Interviewer: The target is a DUF2384 domain-containing protein from Georgenia, possibly a single domain of it: MAVSERWKALIGPFYTSVDLEWWLGLSEQRIRRRVRAGELLAVRDRSGEAHFPVWQFHPDGRVIEGLSDVWRALGERSAVEKARWMRRSRPDLGGRCPVEALAHAHPADVRTIVAMAAADEVTWAQ

The starting binder is a nanobody: QVQLVESGGGLVQVGGSLRLSCVVSGSVRNLPYIGWYRQAPGKRREMVADIFGKYNINYAGSVKGRFTISRDNAKKTSYLQMNNVKPEDTGVYYCRLETAYSYWGQGTQVTVSS

Here is the predicted structure of the unmutated complex.
Amino acid sequence: MAVSERWKALIGPFYTSVDLEWWLGLSEQRIRRRVRAGELLAVRDRSGEAHFPVWQFHPDGRVIEGLSDVWRALGERSAVEKARWMRRSRPDLGGRCPVEALAHAHPADVRTIVAMAAADEVTWAQ
Amino acid sequence: QVQLVESGGGLVQVGGSLRLSCVVSGSVRNLPYIGWYRQAPGKRREMVADIFGKYNINYAGSVKGRFTISRDNAKKTSYLQMNNVKPEDTGVYYCRLETAYSYWGQGTQVTVSS
């Protein structure tokens, strides 16, 4: 089954693998390797098809440093829950969302945001 | 660091044509998303047309068949060809580039007169 409308609205928009091959000049195999290595974020629909959230990329095609680490730190939360966490503005980030903060972060700030994700994941089910 | 500048707006008669341009500058690689939006006075900004990824082109129903979006990645430019314009096409037209951020241009005014 294709990506649901709500899922698309909350996580998307998405590039396909074909879009990334064209945009980034990468083979499908290389894209798969980057996903497995945690260098590129993919979200899979019910049919197993990979979708690549647009918001992980700088305009030059580089993936935002630390974003996959934050995604992993949010543990077993659903893709929707993780996306919402990452795109919601926070007072402790000066009103920026985690994606915005990561995009401009120094390395020490990246580790702090990853730790925030891990801490929030622990208390999430409470 | 990324900037979008729209041009080509102006006064056009009902039934006429106008071509808008959006030049993107800064650290960009191709235009993996580029969209045109418009805002009439007192209304929300609405999507008119966009190009998403390599091949996906979408139009608002109100402009389908009359407007054509295109992009030239070498020039980092998008075009909106507006044909058979109607009074309801009047508004400020903005281009948008979206990745981790939404980048908007300043807008270009299109005024359709009878």
């Amino acid at each position: 089954m294709a990506v649901s409308e709500r899922w698309k609205a909350l996580i998307g928009p998405f590039y396909t693998s074909v879009d990334l091959e064209w945009w980034l000049g990468l083979s499908e195999q290389r894209i798969r390797r980057r996903v497995r290595a945690g260098e590129l974020l993919a979200v899979r629909d019910r049919s197993g098809e990979a979708h690549f959230p647009v918001w992980q990329f700088h305009p030059d095609g580089r993936v935002i440093e630390g974003l996959s680490d934050v995604w992993r730190a949010l543990g077993e939360r659903s893709a929707v829950e993780k996306a919402r966490w990452m795109r919601r503005s926070r007072p402790d980030l000066g009103g920026r969302c985690p994606v915005e903060a990561l995009a401009h972060a120094h390395p020490a700030d990246v580790r702090t945001i990853v730790a925030m994700a891990a801490a929030d994941e622990v208390t999430w089910a409470q | 660091q990324v900037q979008l500048v729209e041009s080509g707006g102006g006064l056009v008669q009902v039934g006429g044509s106008l071509r808008l341009s959006c030049v993107v500058s800064g650290s960009v690689r191709n235009l993996p998303y580029i969209g045109w939006y418009r805002q009439a006075p007192g209304k929300r900004r609405e999507m008119v047309a966009d190009i998403f990824g390599k091949y996906n082109i979408n139009y608002a129903g109100s402009v389908k068949g009359r407007f054509t979006i295109s992009r030239d990645n070498a020039k980092k430019t998008s075009y909106l060809q507006m044909n058979n314009v109607k009074p309801e096409d009047t508004g400020v037209y903005y281009c948008r580039l979206e990745t981790a951020y939404s980048y908007w241009g300043q807008g270009t005014q299109v005024t359709v007169s009878s």

Where do they meet?

Designer: On the target's helical residues D19, W22, W23, V54, A103 and H104, and its loops around P13 to Y15 and F57 to D60. Numbering is sequential along each chain, without an antibody scheme. Every structure and binding outcome here is computed rather than measured.

Interviewer: What does G53K+A100L do to the binder?

Designer: It is predicted to bind far worse. Originally, G53 in CDR2 grazes target Y15, D19 and W22, while A100 in CDR3 makes a backbone hydrogen bond with target F57. The mutant has no reliable pose, so contacts cannot explain the loss.

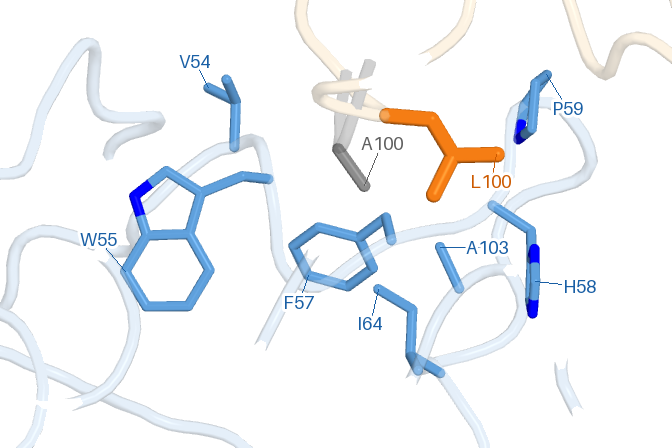
A100L near target F57 and I64, with the old side chain gray, the new one orange and target residues blue. In every panel, a dashed line is a polar contact in that particular model; the description keeps to bonds found in a majority of the models.

Interviewer: And G53A+L97R?

Designer: Predicted binding is far worse. A53 meets target D19, and R97 in CDR3 hydrogen-bonds to target P59, which leucine only brushed. But binder R29 loses its backbone bonds to target W23 and P59, which may outweigh those gains.

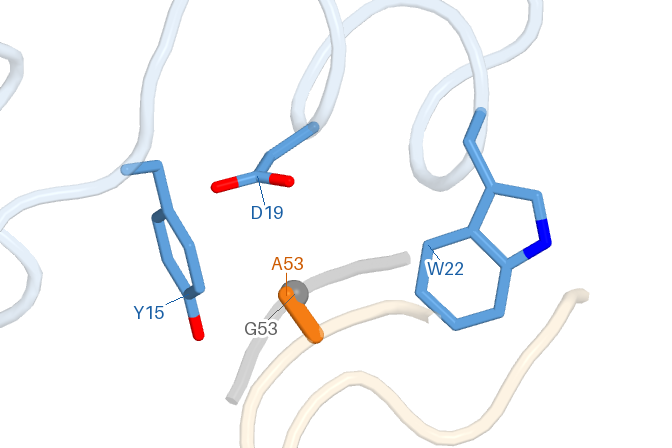
G53A beside target Y15, D19 and W22.

Interviewer: What about F52I+G53I in CDR2?

Designer: That mutant is predicted to bind worse. F52 covers target P13, F14, Y15 and V54, whereas I52 keeps only Y15. I53 presses against target Y15, D19 and W23, and binder K54 loses its hydrogen bond to D19. Either replacement could be responsible.

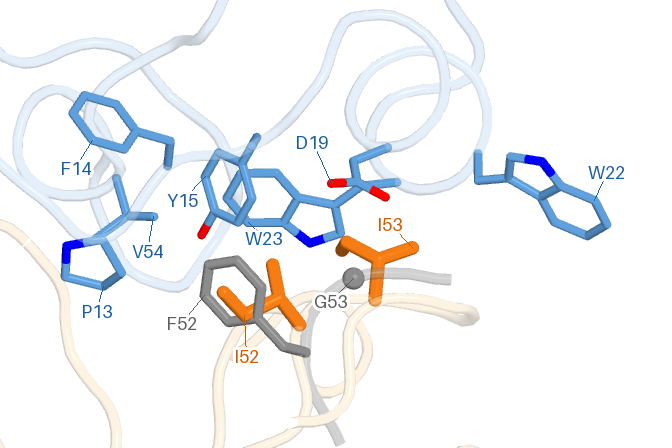
F52I+G53I near target F14, Y15, D19 and W23.

Interviewer: K54L, next along that loop?

Designer: Predicted binding is essentially unchanged. Leucine, like lysine, rests on target W22 and bonds to target D19 through its backbone, so the positive charge seems dispensable. The starting design remains the current lead.

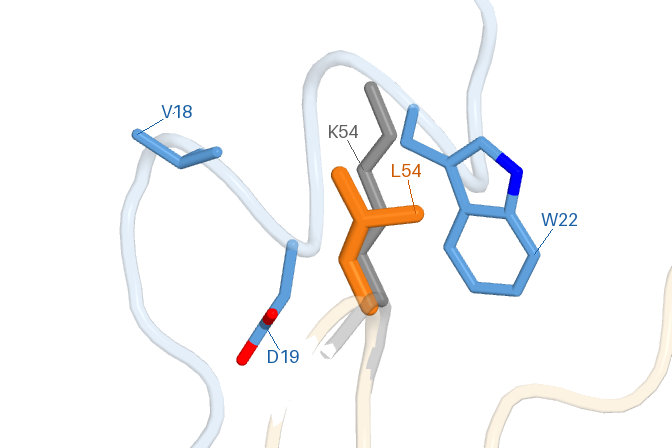
K54L beside target D19 and W22.

Interviewer: And K54T?

Designer: This one is predicted to bind worse. Threonine adds a hydrogen bond to target D19 but loses target W22. Lying along that ring, as the longer lysine and leucine do, apparently matters more.

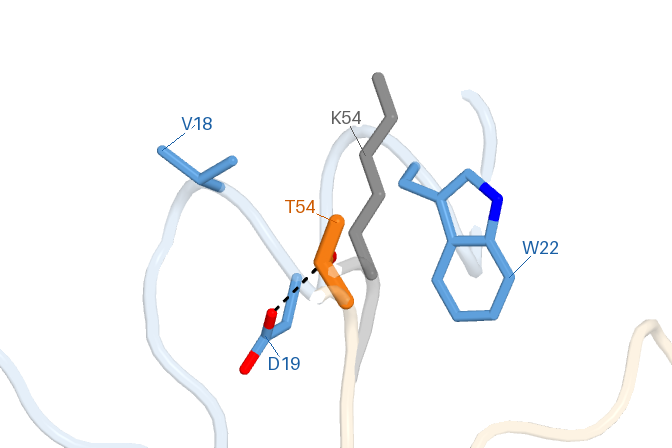
K54T with target V18, D19 and W22.

Interviewer: How does Y55S+Y101L fare?

Designer: It is predicted to bind better and becomes the current lead. Binder position 55 in CDR2 has no lasting contact either way. In CDR3, L101 gives up tyrosine's hydrogen bond to target H104 but packs against target E100 as well as A103 and H104. Leucine may fit that helix more snugly, though neither replacement is isolated.

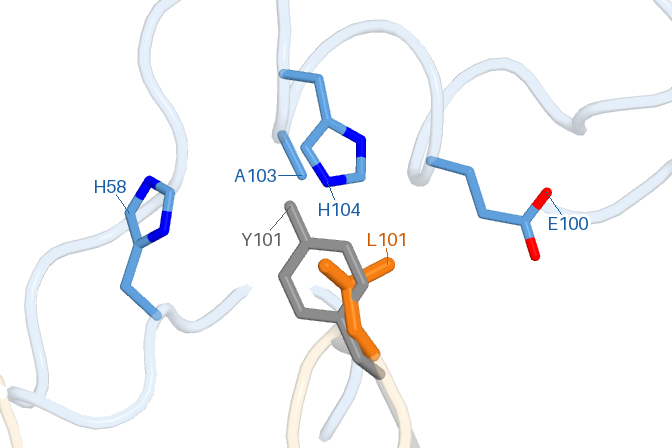
Y101L beside target E100, A103 and H104.

Interviewer: What follows from P32D+F52H?

Designer: Far worse binding is predicted. D32 in CDR1 adds hydrogen bonds to target Y15 and W23, where proline simply packed, while H52 retains only a glancing contact with target F14. Polar groups probably suit this largely hydrophobic patch poorly.

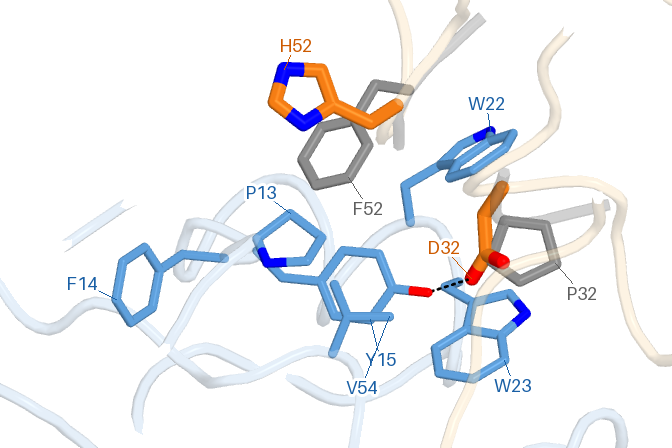
P32D+F52H near target F14, Y15 and W23.

Interviewer: And S27G+Y103V?

Designer: The pair is predicted to bind worse. Position 27 in CDR1 stays marginal to target P59 and D60, but valine at 103 in CDR3 loses tyrosine's contact with P59. Aromatic rings stack well on proline, which may explain the cost.

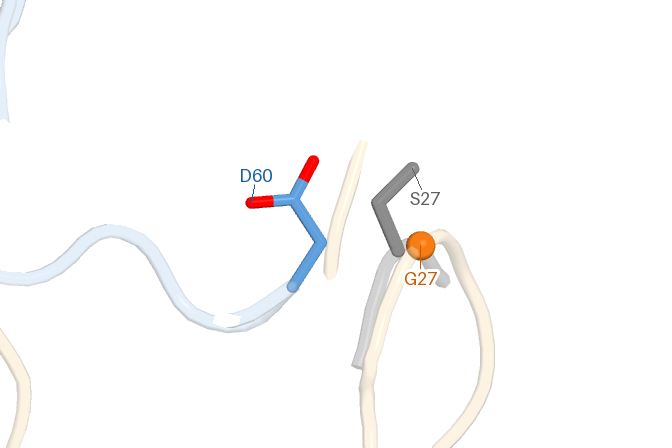
S27G near target D60.

Interviewer: What about L97P alone?

Designer: It is predicted to bind far worse. In the current lead L97 rests on target P59. Proline loses that contact, and binder T99 lets go of target F57 and H58. Lacking a backbone NH, proline plausibly distorts the base of CDR3.

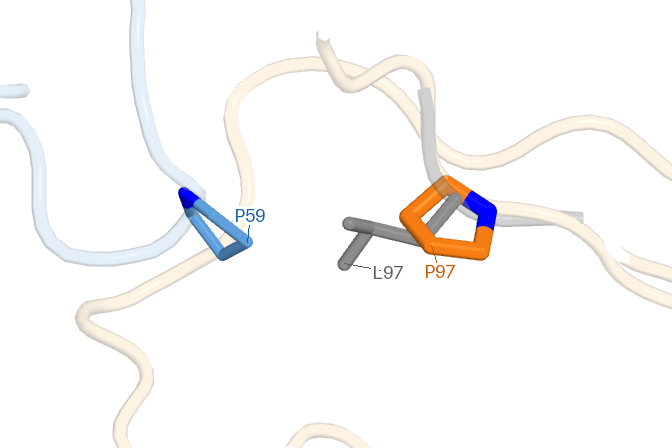
L97P near target P59.

Interviewer: V28I+N30T, in CDR1?

Designer: The prediction is worse binding. I28 touches target P59 as valine did, but T30 loses asparagine's contact with target W22. Between them, binder R29 loses hydrogen bonds to target W23 and L24, suggesting a shifted loop.

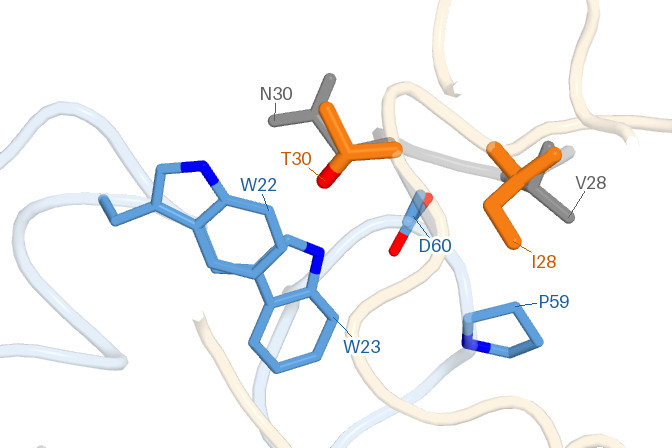
V28I+N30T near target W22, W23 and P59.

Interviewer: And S27W+Y103L?

Designer: That mutant is predicted to bind far worse. Despite its size, W27 only skims target P59 and D60, as serine did. L103 largely loses P59, and binder T99 loses target F57, consistent with tyrosine helping to seat CDR3.

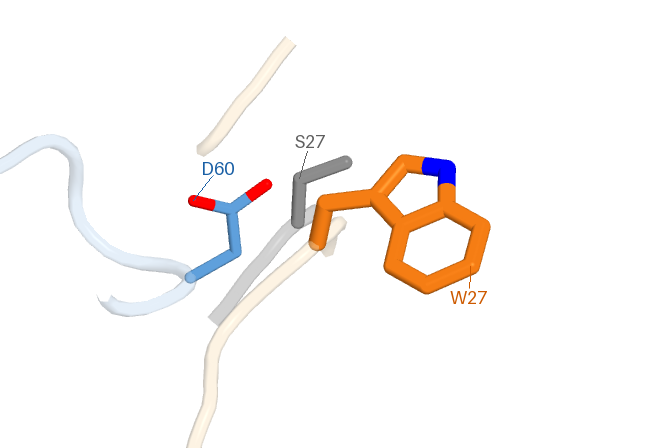
S27W near target D60.

Interviewer: What does N30G+T99F do?

Designer: It is predicted to bind better, making it the current lead. G30 gives up target W22, which framework N73 now touches. F99 forfeits threonine's hydrogen bond to target F57, keeps its packing on W23, F57 and H58, and adds P59. A large ring plausibly fills this aromatic pocket better, although glycine may contribute.

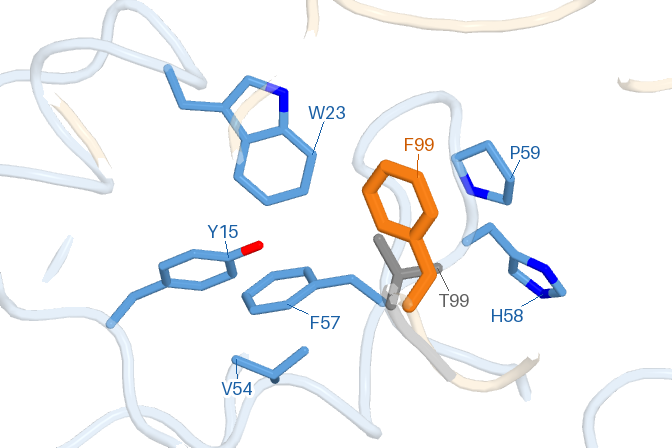
T99F among target W23, F57, H58 and P59.

Interviewer: And F52I by itself, on this background?

Designer: Binding is predicted to be better, so this is now the current lead. Isoleucine keeps target P13 and Y15 but releases F14 and V54. Meanwhile binder Y33 reaches P13, and binder E98 forms a salt bridge with target R87. The smaller side chain may let them settle closer. Its earlier appearance involved G53I and a different background.

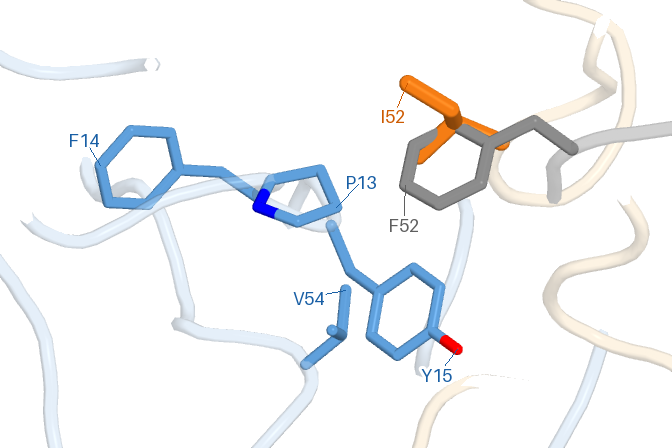
F52I beside target P13, F14, Y15 and V54.

Interviewer: How about S27D+A100I?

Designer: It is predicted to bind worse. D27 puts a negative charge near target D60, and I100 touches target V99 but loses alanine's backbone bond with target F57. Both repulsion and the missing bond could contribute.

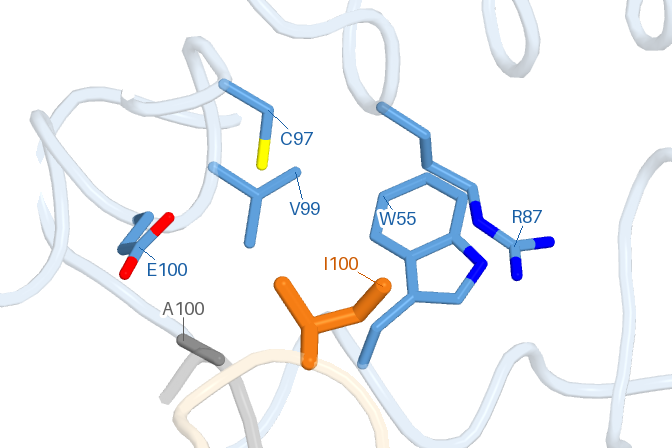
A100I near target W55 and V99, with the old binder laid onto the new pose.

Interviewer: I52V+Y103P?

Designer: Worse binding is predicted. V52 keeps target Y15 but loses P13, and P103 loses tyrosine's contact with target P59. Binder E98's salt bridge also disappears. Both side chains may be too short.

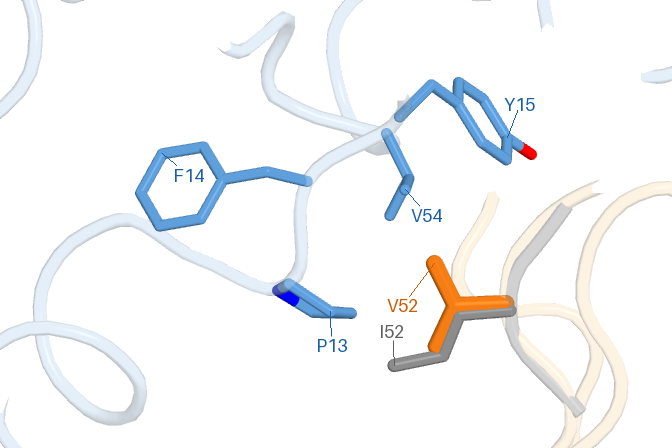
I52V near target P13 and Y15.

Interviewer: What about G53I alone?

Designer: It is predicted to bind worse. Isoleucine packs on target D19 and W23, far more contact than glycine makes, yet framework R71 and N73 lose target W22. The bulk seems to wedge the binder away from that helix.

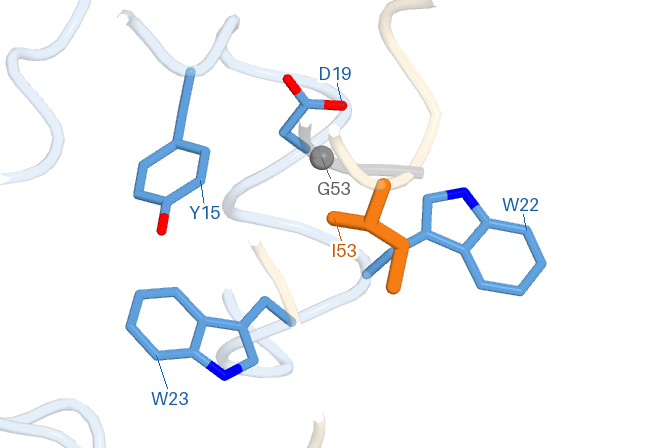
G53I beside target D19, W22 and W23.

Interviewer: And L31I in CDR1?

Designer: It is predicted to bind about the same. Leucine only brushes target W22 and isoleucine makes no lasting contact, so little is at stake. The current lead keeps leucine.

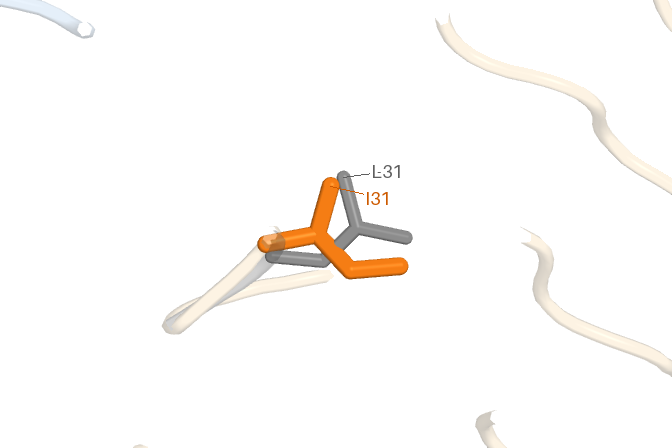
L31I, with no target residue close enough to be drawn.

Interviewer: What happens with P32Y+A100N?

Designer: The mutant is predicted to bind worse. Y32 adds hydrogen bonds to target Y15 and D19, and N100 keeps the backbone bond with target F57 while adding one to H58. However, binder R71 and N73 lose target W22, and binder R29 loses its bond to target L24. The larger side chains may displace more useful contacts.

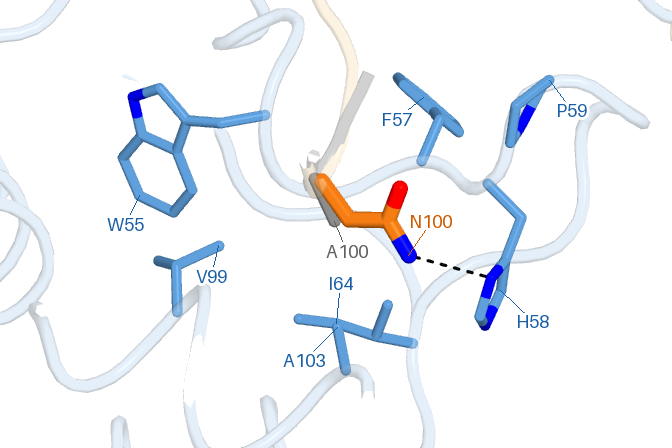
A100N among target F57, H58, I64 and A103.

Interviewer: And F99I?

Designer: Predicted binding is worse. Isoleucine keeps target H58 and P59 but loses W23 and F57. This single replacement suggests that the pocket needs phenylalanine's reach or flat ring, beyond mere hydrophobicity.

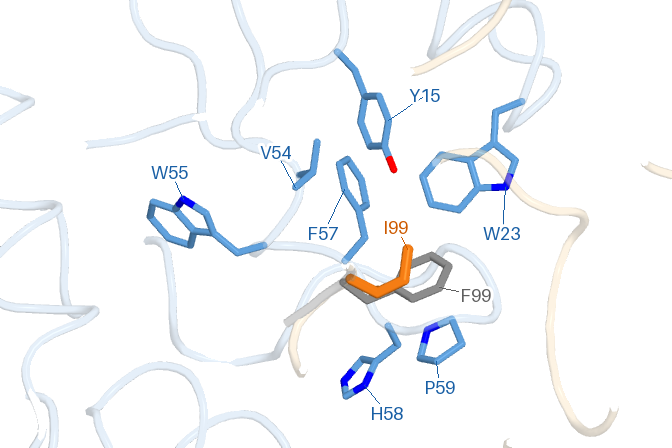
F99I among target W23, F57, H58 and P59.

Interviewer: Which design comes out best overall?

Designer: The one carrying N30G+F52I+Y55S+T99F+Y101L. It is predicted to bind far better than the start, with a confidently modelled interface.

Its sequence is: QVQLVESGGGLVQVGGSLRLSCVVSGSVRGLPYIGWYRQAPGKRREMVADIIGKSNINYAGSVKGRFTISRDNAKKTSYLQMNNVKPEDTGVYYCRLEFALSYWGQGTQVTVSS

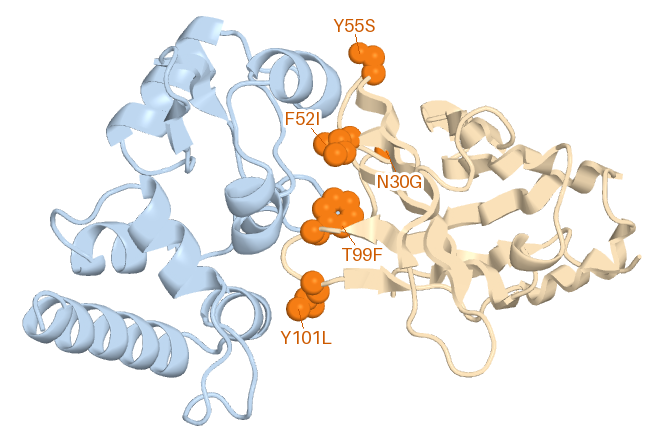
The final complex, with the target pale blue, the binder pale orange and side chains that differ from the start as orange spheres.

Interviewer: What does this target want from a binder?

Designer: The predictions favor hydrophobic packing around a few backbone hydrogen bonds. In CDR3, that means phenylalanine at 99 against target W23 and F57 to P59, alanine at 100 bonded to target F57, and tyrosine at 103 on target P59. Leucine at 101 appears to suit the helix bearing target H104, and binder E98 pairs with target R87.

In CDR1 and CDR2, they favor R29 bridging target W23 and P59, P32 and I52 against target Y15, glycine at 53, and a side chain at 54 long enough to lie on target W22.

They disfavor proline at binder position 97 and bulk at 53. Less certainly, since these came in pairs, they disfavor larger residues at 100, polar ones at 32 and 52, and negative charge near target D60. Extra hydrogen bonds do not appear worth losing the packing on target W22.